# Minibinder mutations against a Kangiella nuclear transport factor 2 family protein

The target was a nuclear transport factor 2 family protein from Kangiella, or possibly one domain of it.

Target sequence: MSKTELSELKLNQLTPEQRLKITQDIVDDLVRALNVGNYSLVWRYFSDEFTKTMGAAEFSSLHQKVTNQYQKLRVQEQTSSRLKDGNLFEQWLISTDSSQTLSLSLELTAVKEFLVIENLSLDKA

Starting minibinder: NPPPPMSRAEMKAMVESMTDEELDEFFLLVFENPEELPQYAPYRDVLLFLLRYEGLRRAYRRRQ

All structures were computed, as was every judgment that a mutation strengthened or weakened binding; nothing was measured.

## Helix 3 and its neighbours on helix 2

Trial 1 introduced D24N+F31Y+L56F, and predicted binding was far weaker than for the parent (the best design so far, here the starting one). On binder helix 2, D24 had formed a salt bridge with target R44 and a hydrogen bond with W43, while F31 rested on target T51. On helix 3, L56 had sat among target R44, Y45, F114 and V116. The variant could not be placed reliably. Removing the charge at 24 or crowding the site around 56 might have been responsible, but the mutations could not be separated.

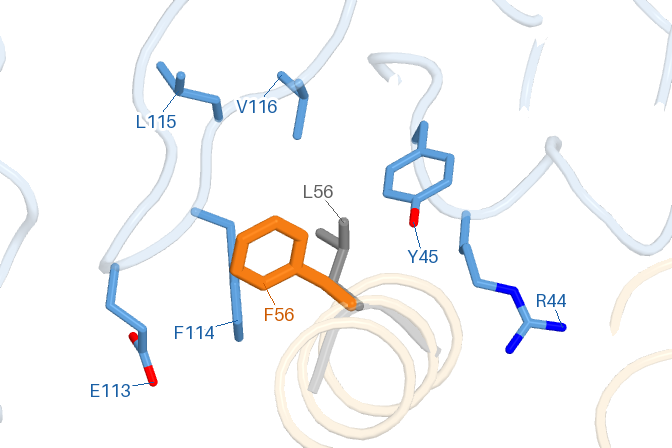
L56F, with the variant overlaid on the parent's pose, showing the old side chain in gray, the new one in orange and target residues including R44, Y45, F114 and V116 in blue. These views use one predicted model apiece and draw its polar contacts as dashes; some don't hold up in repeat predictions, and the text doesn't count them.

In trial 2, L56M made modelled binding weaker. Methionine is also hydrophobic, yet no dependable binding geometry emerged. The site formed by target R44, Y45, F114 and V116 may have suited leucine's compact, branched shape better than a longer, flexible chain.

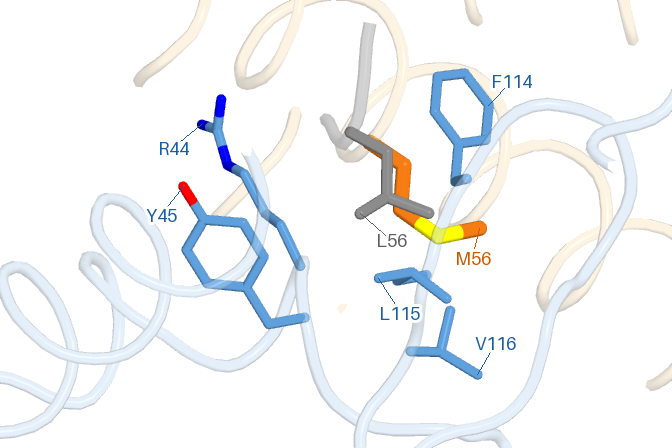
L56M beside target R44, Y45, F114 and V116.

Trial 3 evaluated Y60L, which was predicted to bind more weakly than the parent. Binder Y60, on helix 3, had lain against target I22 and F114 and hydrogen-bonded to the backbone of L115. The variant's placement was uncertain, but leucine is shorter and has no polar tip, suggesting that hydrophobicity alone was not enough here.

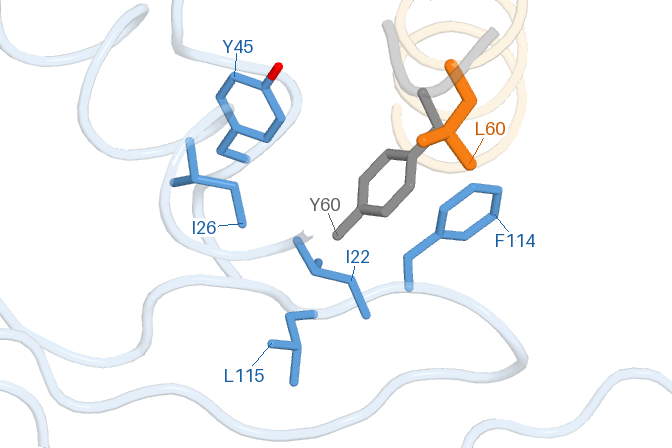
Y60L near target I22, F114 and L115.

With E32D+L51Y+R63K in trial 4, computed binding deteriorated sharply. Binder E32 on helix 2 had only grazed target G55 and A56, and L51 on helix 3 had only grazed target W43. R63, near the end of helix 3, had packed against target D25 and formed a salt bridge with D29. No reliable complex was obtained. Tyrosine may have been too bulky at 51, or lysine a poor substitute for arginine's broad charged group, but neither was tested alone.

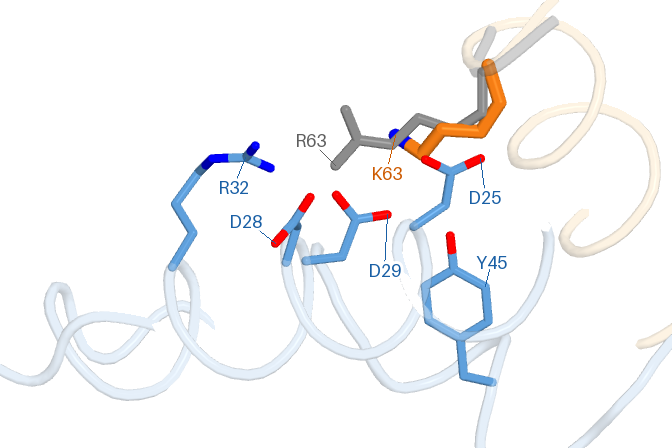
R63K, overlaid on the parent's pose, near target D25, D29 and R32.

For L51A+R57K+A59T in trial 5, predicted binding strength was higher than for the parent. All three lay on helix 3. Binder T59 hydrogen-bonded to target R44, where alanine had only packed against R44 and Y45. K57 settled against target F114, which arginine had scarcely reached, and A51 stayed at the fringe of target W43. Meanwhile, binder L56 lost target V116, and Y60 lost both I22 and its bond to L115. The new contacts plausibly outweighed these losses, though no single mutation could be credited. This variant became the parent.

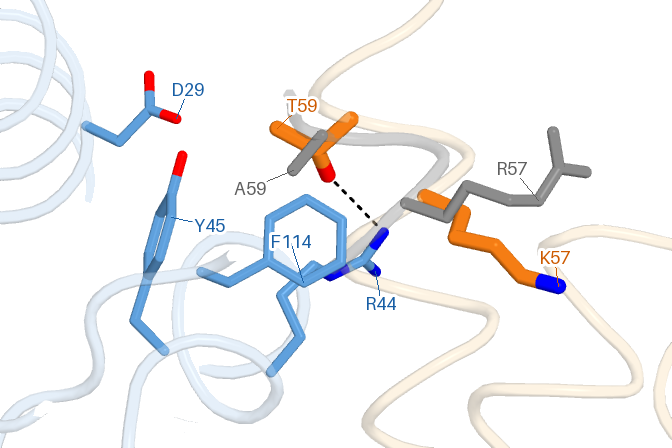
A59T and R57K with target R44, Y45 and F114.

## Target Y39 and the surface around E113

In trial 6, L28H weakened predicted binding. Binder L28 on helix 2 had packed against target Y39, whereas histidine kept no consistent contact with the target. The face of that tyrosine ring apparently preferred a nonpolar partner.

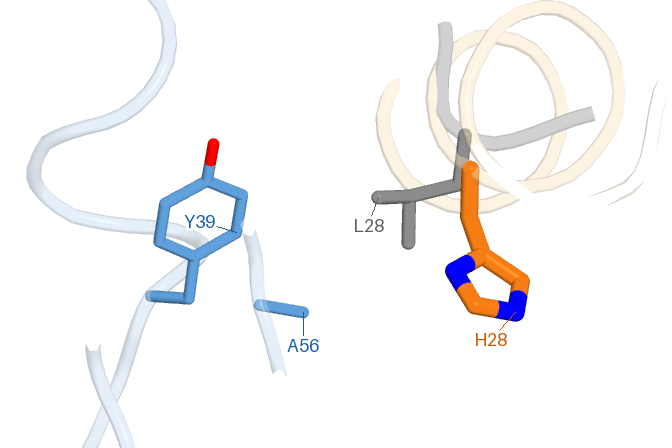
L28H near target Y39 and A56.

Trial 7 tested Y60R, and this binder was expected to bind far more strongly than the parent. By then, binder Y60 was packing only on target F114. Arginine kept that contact and added a hydrogen bond to the backbone of target E113, although binder E32 lost a bond to the backbone of target A56. Together with Y60L, this suggested that the position favored a long side chain able to both pack and donate hydrogen bonds. Positive charge probably also suited the acidic E113. Y60R was carried forward.

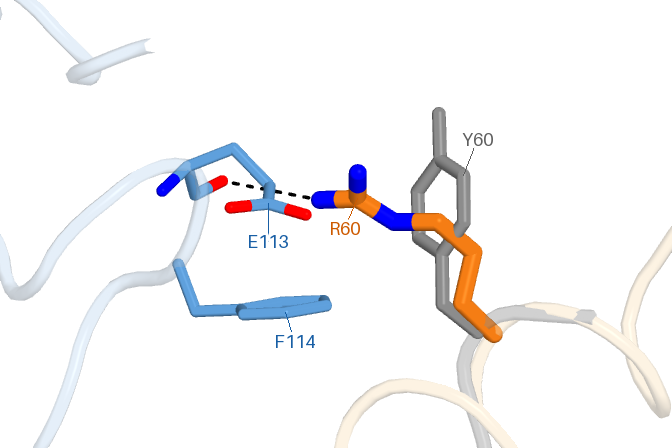
Y60R beside target E113 and F114.

## The W43 face and the margins of the interface

After D24S in trial 8, modelled binding deteriorated. In this parent, binder D24 hydrogen-bonded to target S40 and W43 and packed on S40. Serine kept the bond to W43 and packed against it, but lost S40. Aspartate's two oxygens seemed better able to span both partners, and its charge may have helped near target R44.

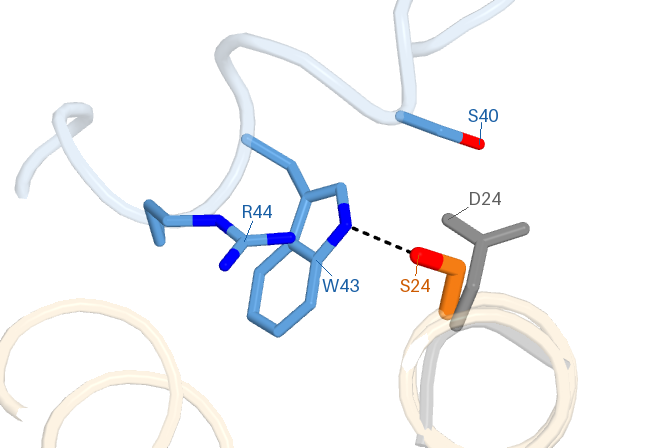
D24S with target S40, W43 and R44.

Predicted binding strength for E32M in trial 9 was lower than for the parent. Binder E32 had just brushed target A56, while methionine packed against target G55. Binder F31 also gained target K52, but binder R52 lost its packing on target W43. Extra contact at the edge may have come at the expense of the centre.

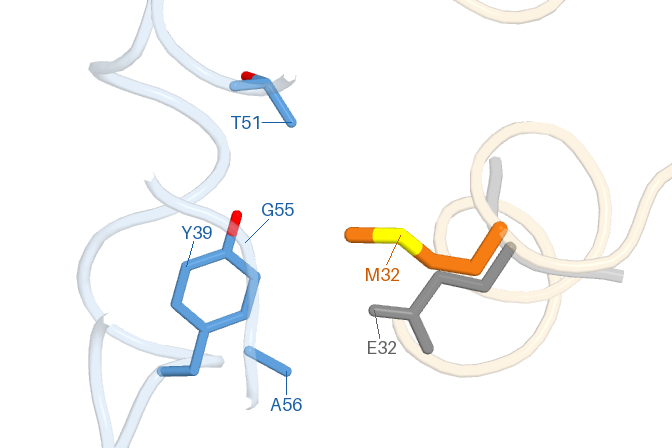
E32M near target G55 and A56.

In trial 10, F27I made computed binding much weaker. Binder F27 on helix 2 had lain against target W43, and the isoleucine variant found no convincing placement. A shorter, β-branched side chain probably could not replace the broad contact between two aromatic rings.

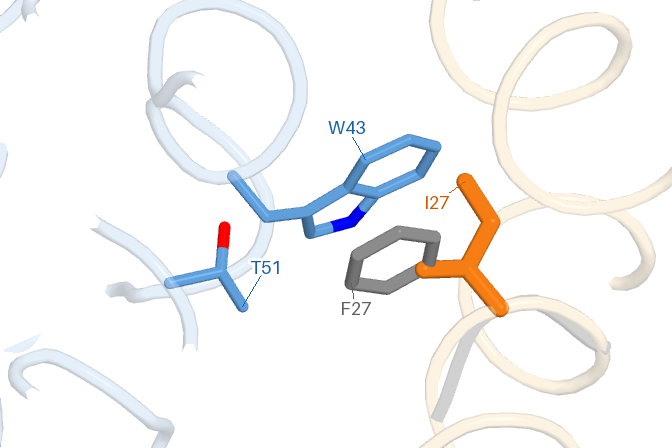
F27I, overlaid on the parent's pose, beside target W43 and T51.

Trial 11 evaluated L23I, which was predicted to bind more weakly than the parent. At this helix 2 position, both isomers packed on target W43. Binder D24 gained a salt bridge with target R44 but stopped packing on S40, and the backbone of binder G55 lost its hydrogen bond to target R44. Moving the branch closer to the backbone may have shifted how the helices sat.

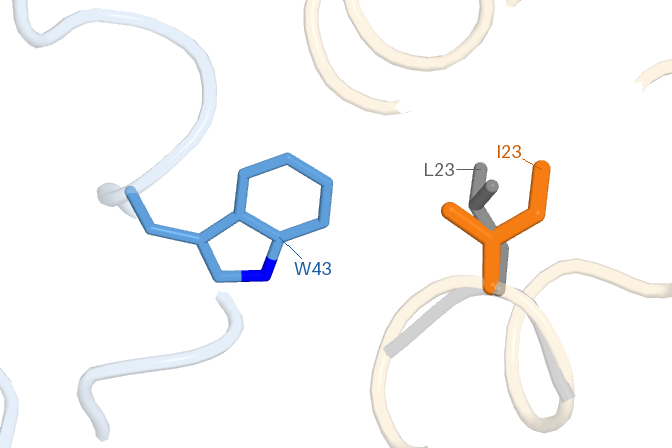
L23I against target W43.

With R8M in trial 12, predicted binding fell steeply. Neither side chain at this helix 1 position touched the target consistently. Binder E32 regained its bond to target A56, while binder R52 lost target W43 and binder G55 lost its bond to target R44. The contacts did not readily explain so large a drop, and an indirect effect on the binder's fold or orientation was possible.

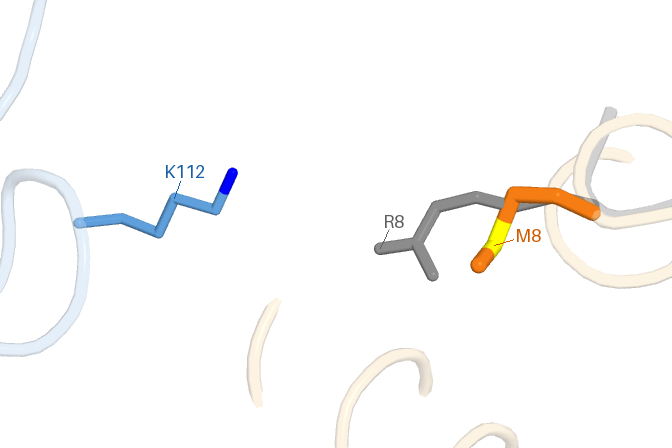
R8M with target K112.

For R8M+E32M+K57E in trial 13, modelled binding was far weaker than for the parent. The variant had no trustworthy docked structure. Binder K57 had packed on target F114, and glutamate would bring negative charge toward the region of target E113. However, R8M and E32M had each been unfavorable alone, so the cost of K57E remained unknown.

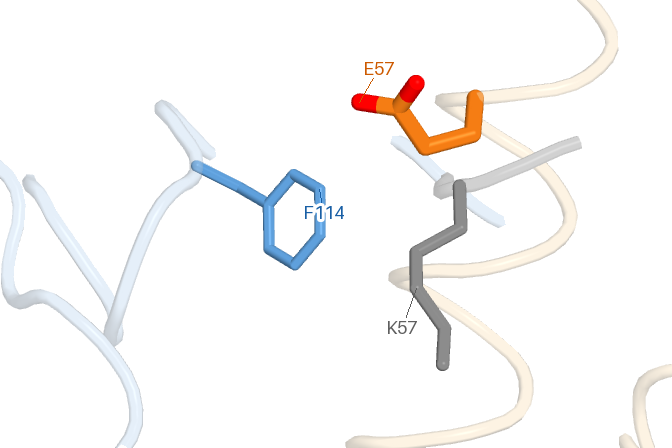
K57E beside target F114.

In trial 14, F31N strengthened predicted binding. Binder F31 had packed against target T51, whereas the smaller, polar asparagine only skimmed T51 and Y39. Next to it, binder E32 recovered its hydrogen bond to the backbone of target A56. Removing the ring may have let this end of helix 2 settle more comfortably, although the same bond had also appeared with R8M and did not by itself ensure a gain. F31N joined the parent.

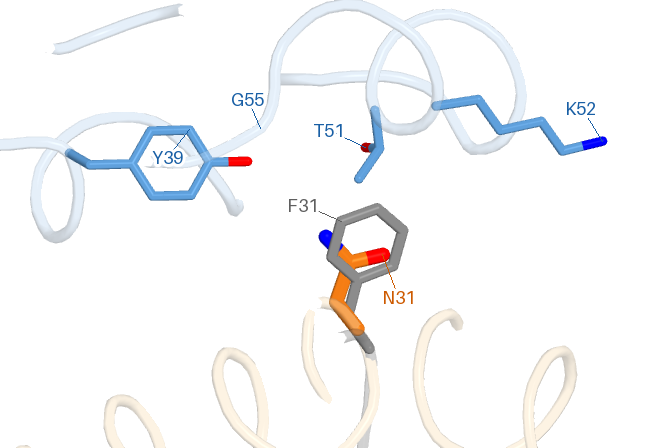
F31N near target Y39 and T51.

## Target D25, D29 and D48, and the aromatic surfaces

Trial 15 tested R63E, and this binder was expected to bind more weakly than the parent. Binder R63 had formed salt bridges with target D25 and D29, also packing on D25 and hydrogen-bonding to its backbone. Glutamate lost these interactions and put a negative charge beside both aspartates, making repulsion a likely cause.

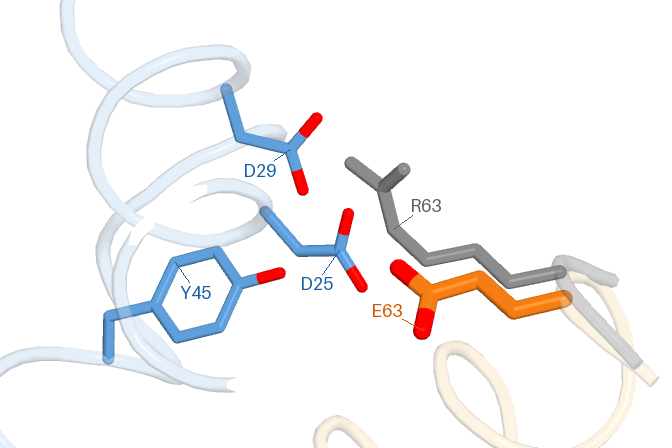
R63E facing target D25 and D29.

After F27W+F49L+R52K in trial 16, computed binding deteriorated greatly. Binder W27 still packed on target W43, but on helix 3, L49 lost the contacts F49 had made with target V111 and K112. Binder K52 preserved arginine's salt bridge with target D48, its bond to the F46 backbone and its packing on R44. It gave up the hydrogen bond to target T51 and the packing on W43 and D48. Nearby, binder A51 lost target W43, and Y53 lost target E113 while gaining V111. The shorter reach at 49 and the simpler charged group at 52 were both plausible causes, but no mutation was isolated.

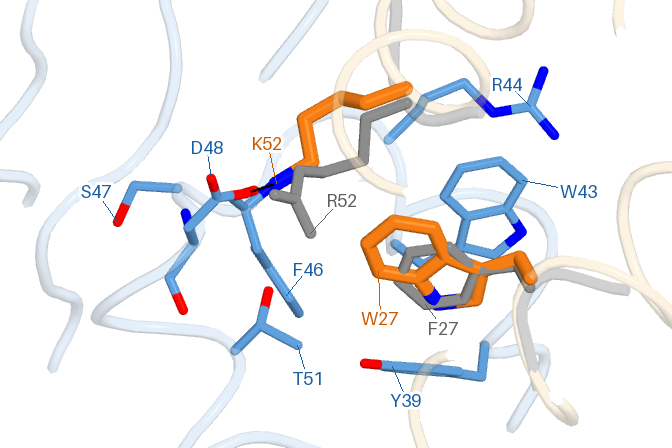
R52K and F27W with target W43, R44, F46, D48 and T51.

Predicted binding strength for L28E in trial 17 was far below the parent's. Its position on the target could not be established. As with histidine, a polar side chain had replaced the leucine against target Y39, and partly burying a full charge there may have been costlier still.

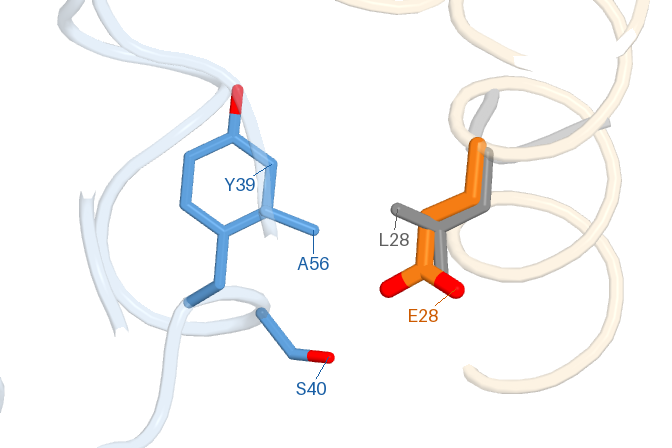
L28E, overlaid on the parent's pose, near target Y39 and S40.

In trial 18, L23I again made modelled binding weaker, this time in the parent carrying N31. Isoleucine still contacted target W43, but the backbone of binder G55 once more lost its hydrogen bond to target R44. The repeated loss supported the inference that branching at 23 affected the fit beyond its own contact.

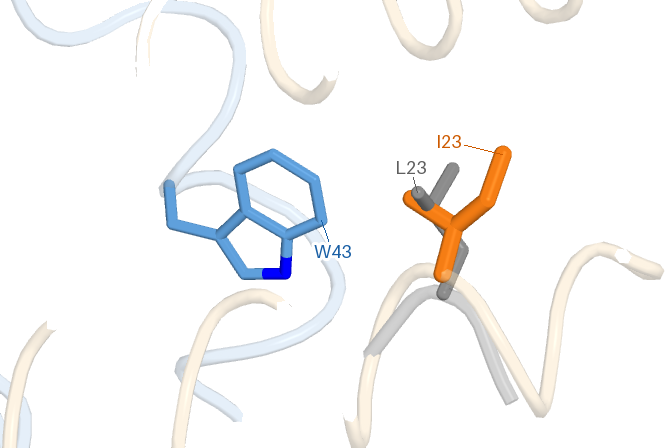
L23I beside target W43.

## The final design and the target's preferences

The best design came from trial 14 and carried F31N+L51A+R57K+A59T+Y60R. It was predicted to bind far more strongly than the starting design, with a confidently modelled interface in which binder R60 formed a salt bridge with target E113.

Final minibinder: NPPPPMSRAEMKAMVESMTDEELDEFFLLVNENPEELPQYAPYRDVLLFLARYEGLKRTRRRRQ

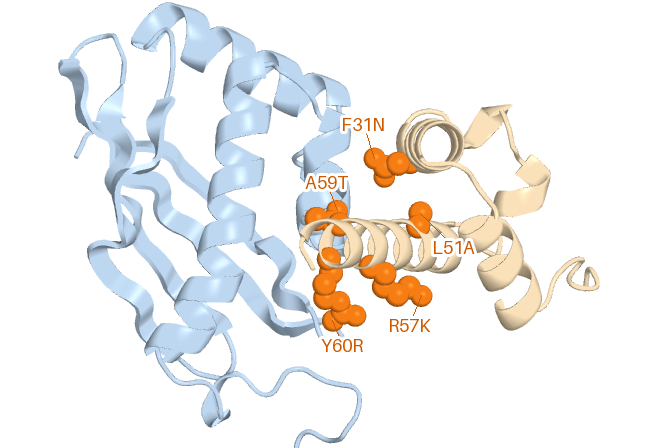
The final complex, with the target in pale blue, the binder in pale orange and side chains that differ from the start as orange spheres.

Along helix 2, the predictions favored leucine at 23 and phenylalanine at 27 against target W43, aspartate at 24 bridging target S40 and W43, and nonpolar leucine at 28 on target Y39. At the edge, they preferred asparagine to phenylalanine at 31 and glutamate to methionine at 32.

Along helix 3, they favored leucine at 56 among target R44, Y45 and F114, arginine at 60 beside target E113 and F114, and positive charge at 63 facing target D25 and D29. Binder R52 linked target W43, R44, F46, D48 and T51, while F49 and Y53 covered the target stretch from V111 to F114, though none of these was varied alone. A51, K57 and T59 were supported only as a set.

The predictions argued against β-branching at 23 or 27, polar residues at 28, negative charge at 63, and changes that disturbed the hydrogen bond from the binder's G55 backbone to target R44. They also favored keeping binder R8, even though it made no lasting contact with the target.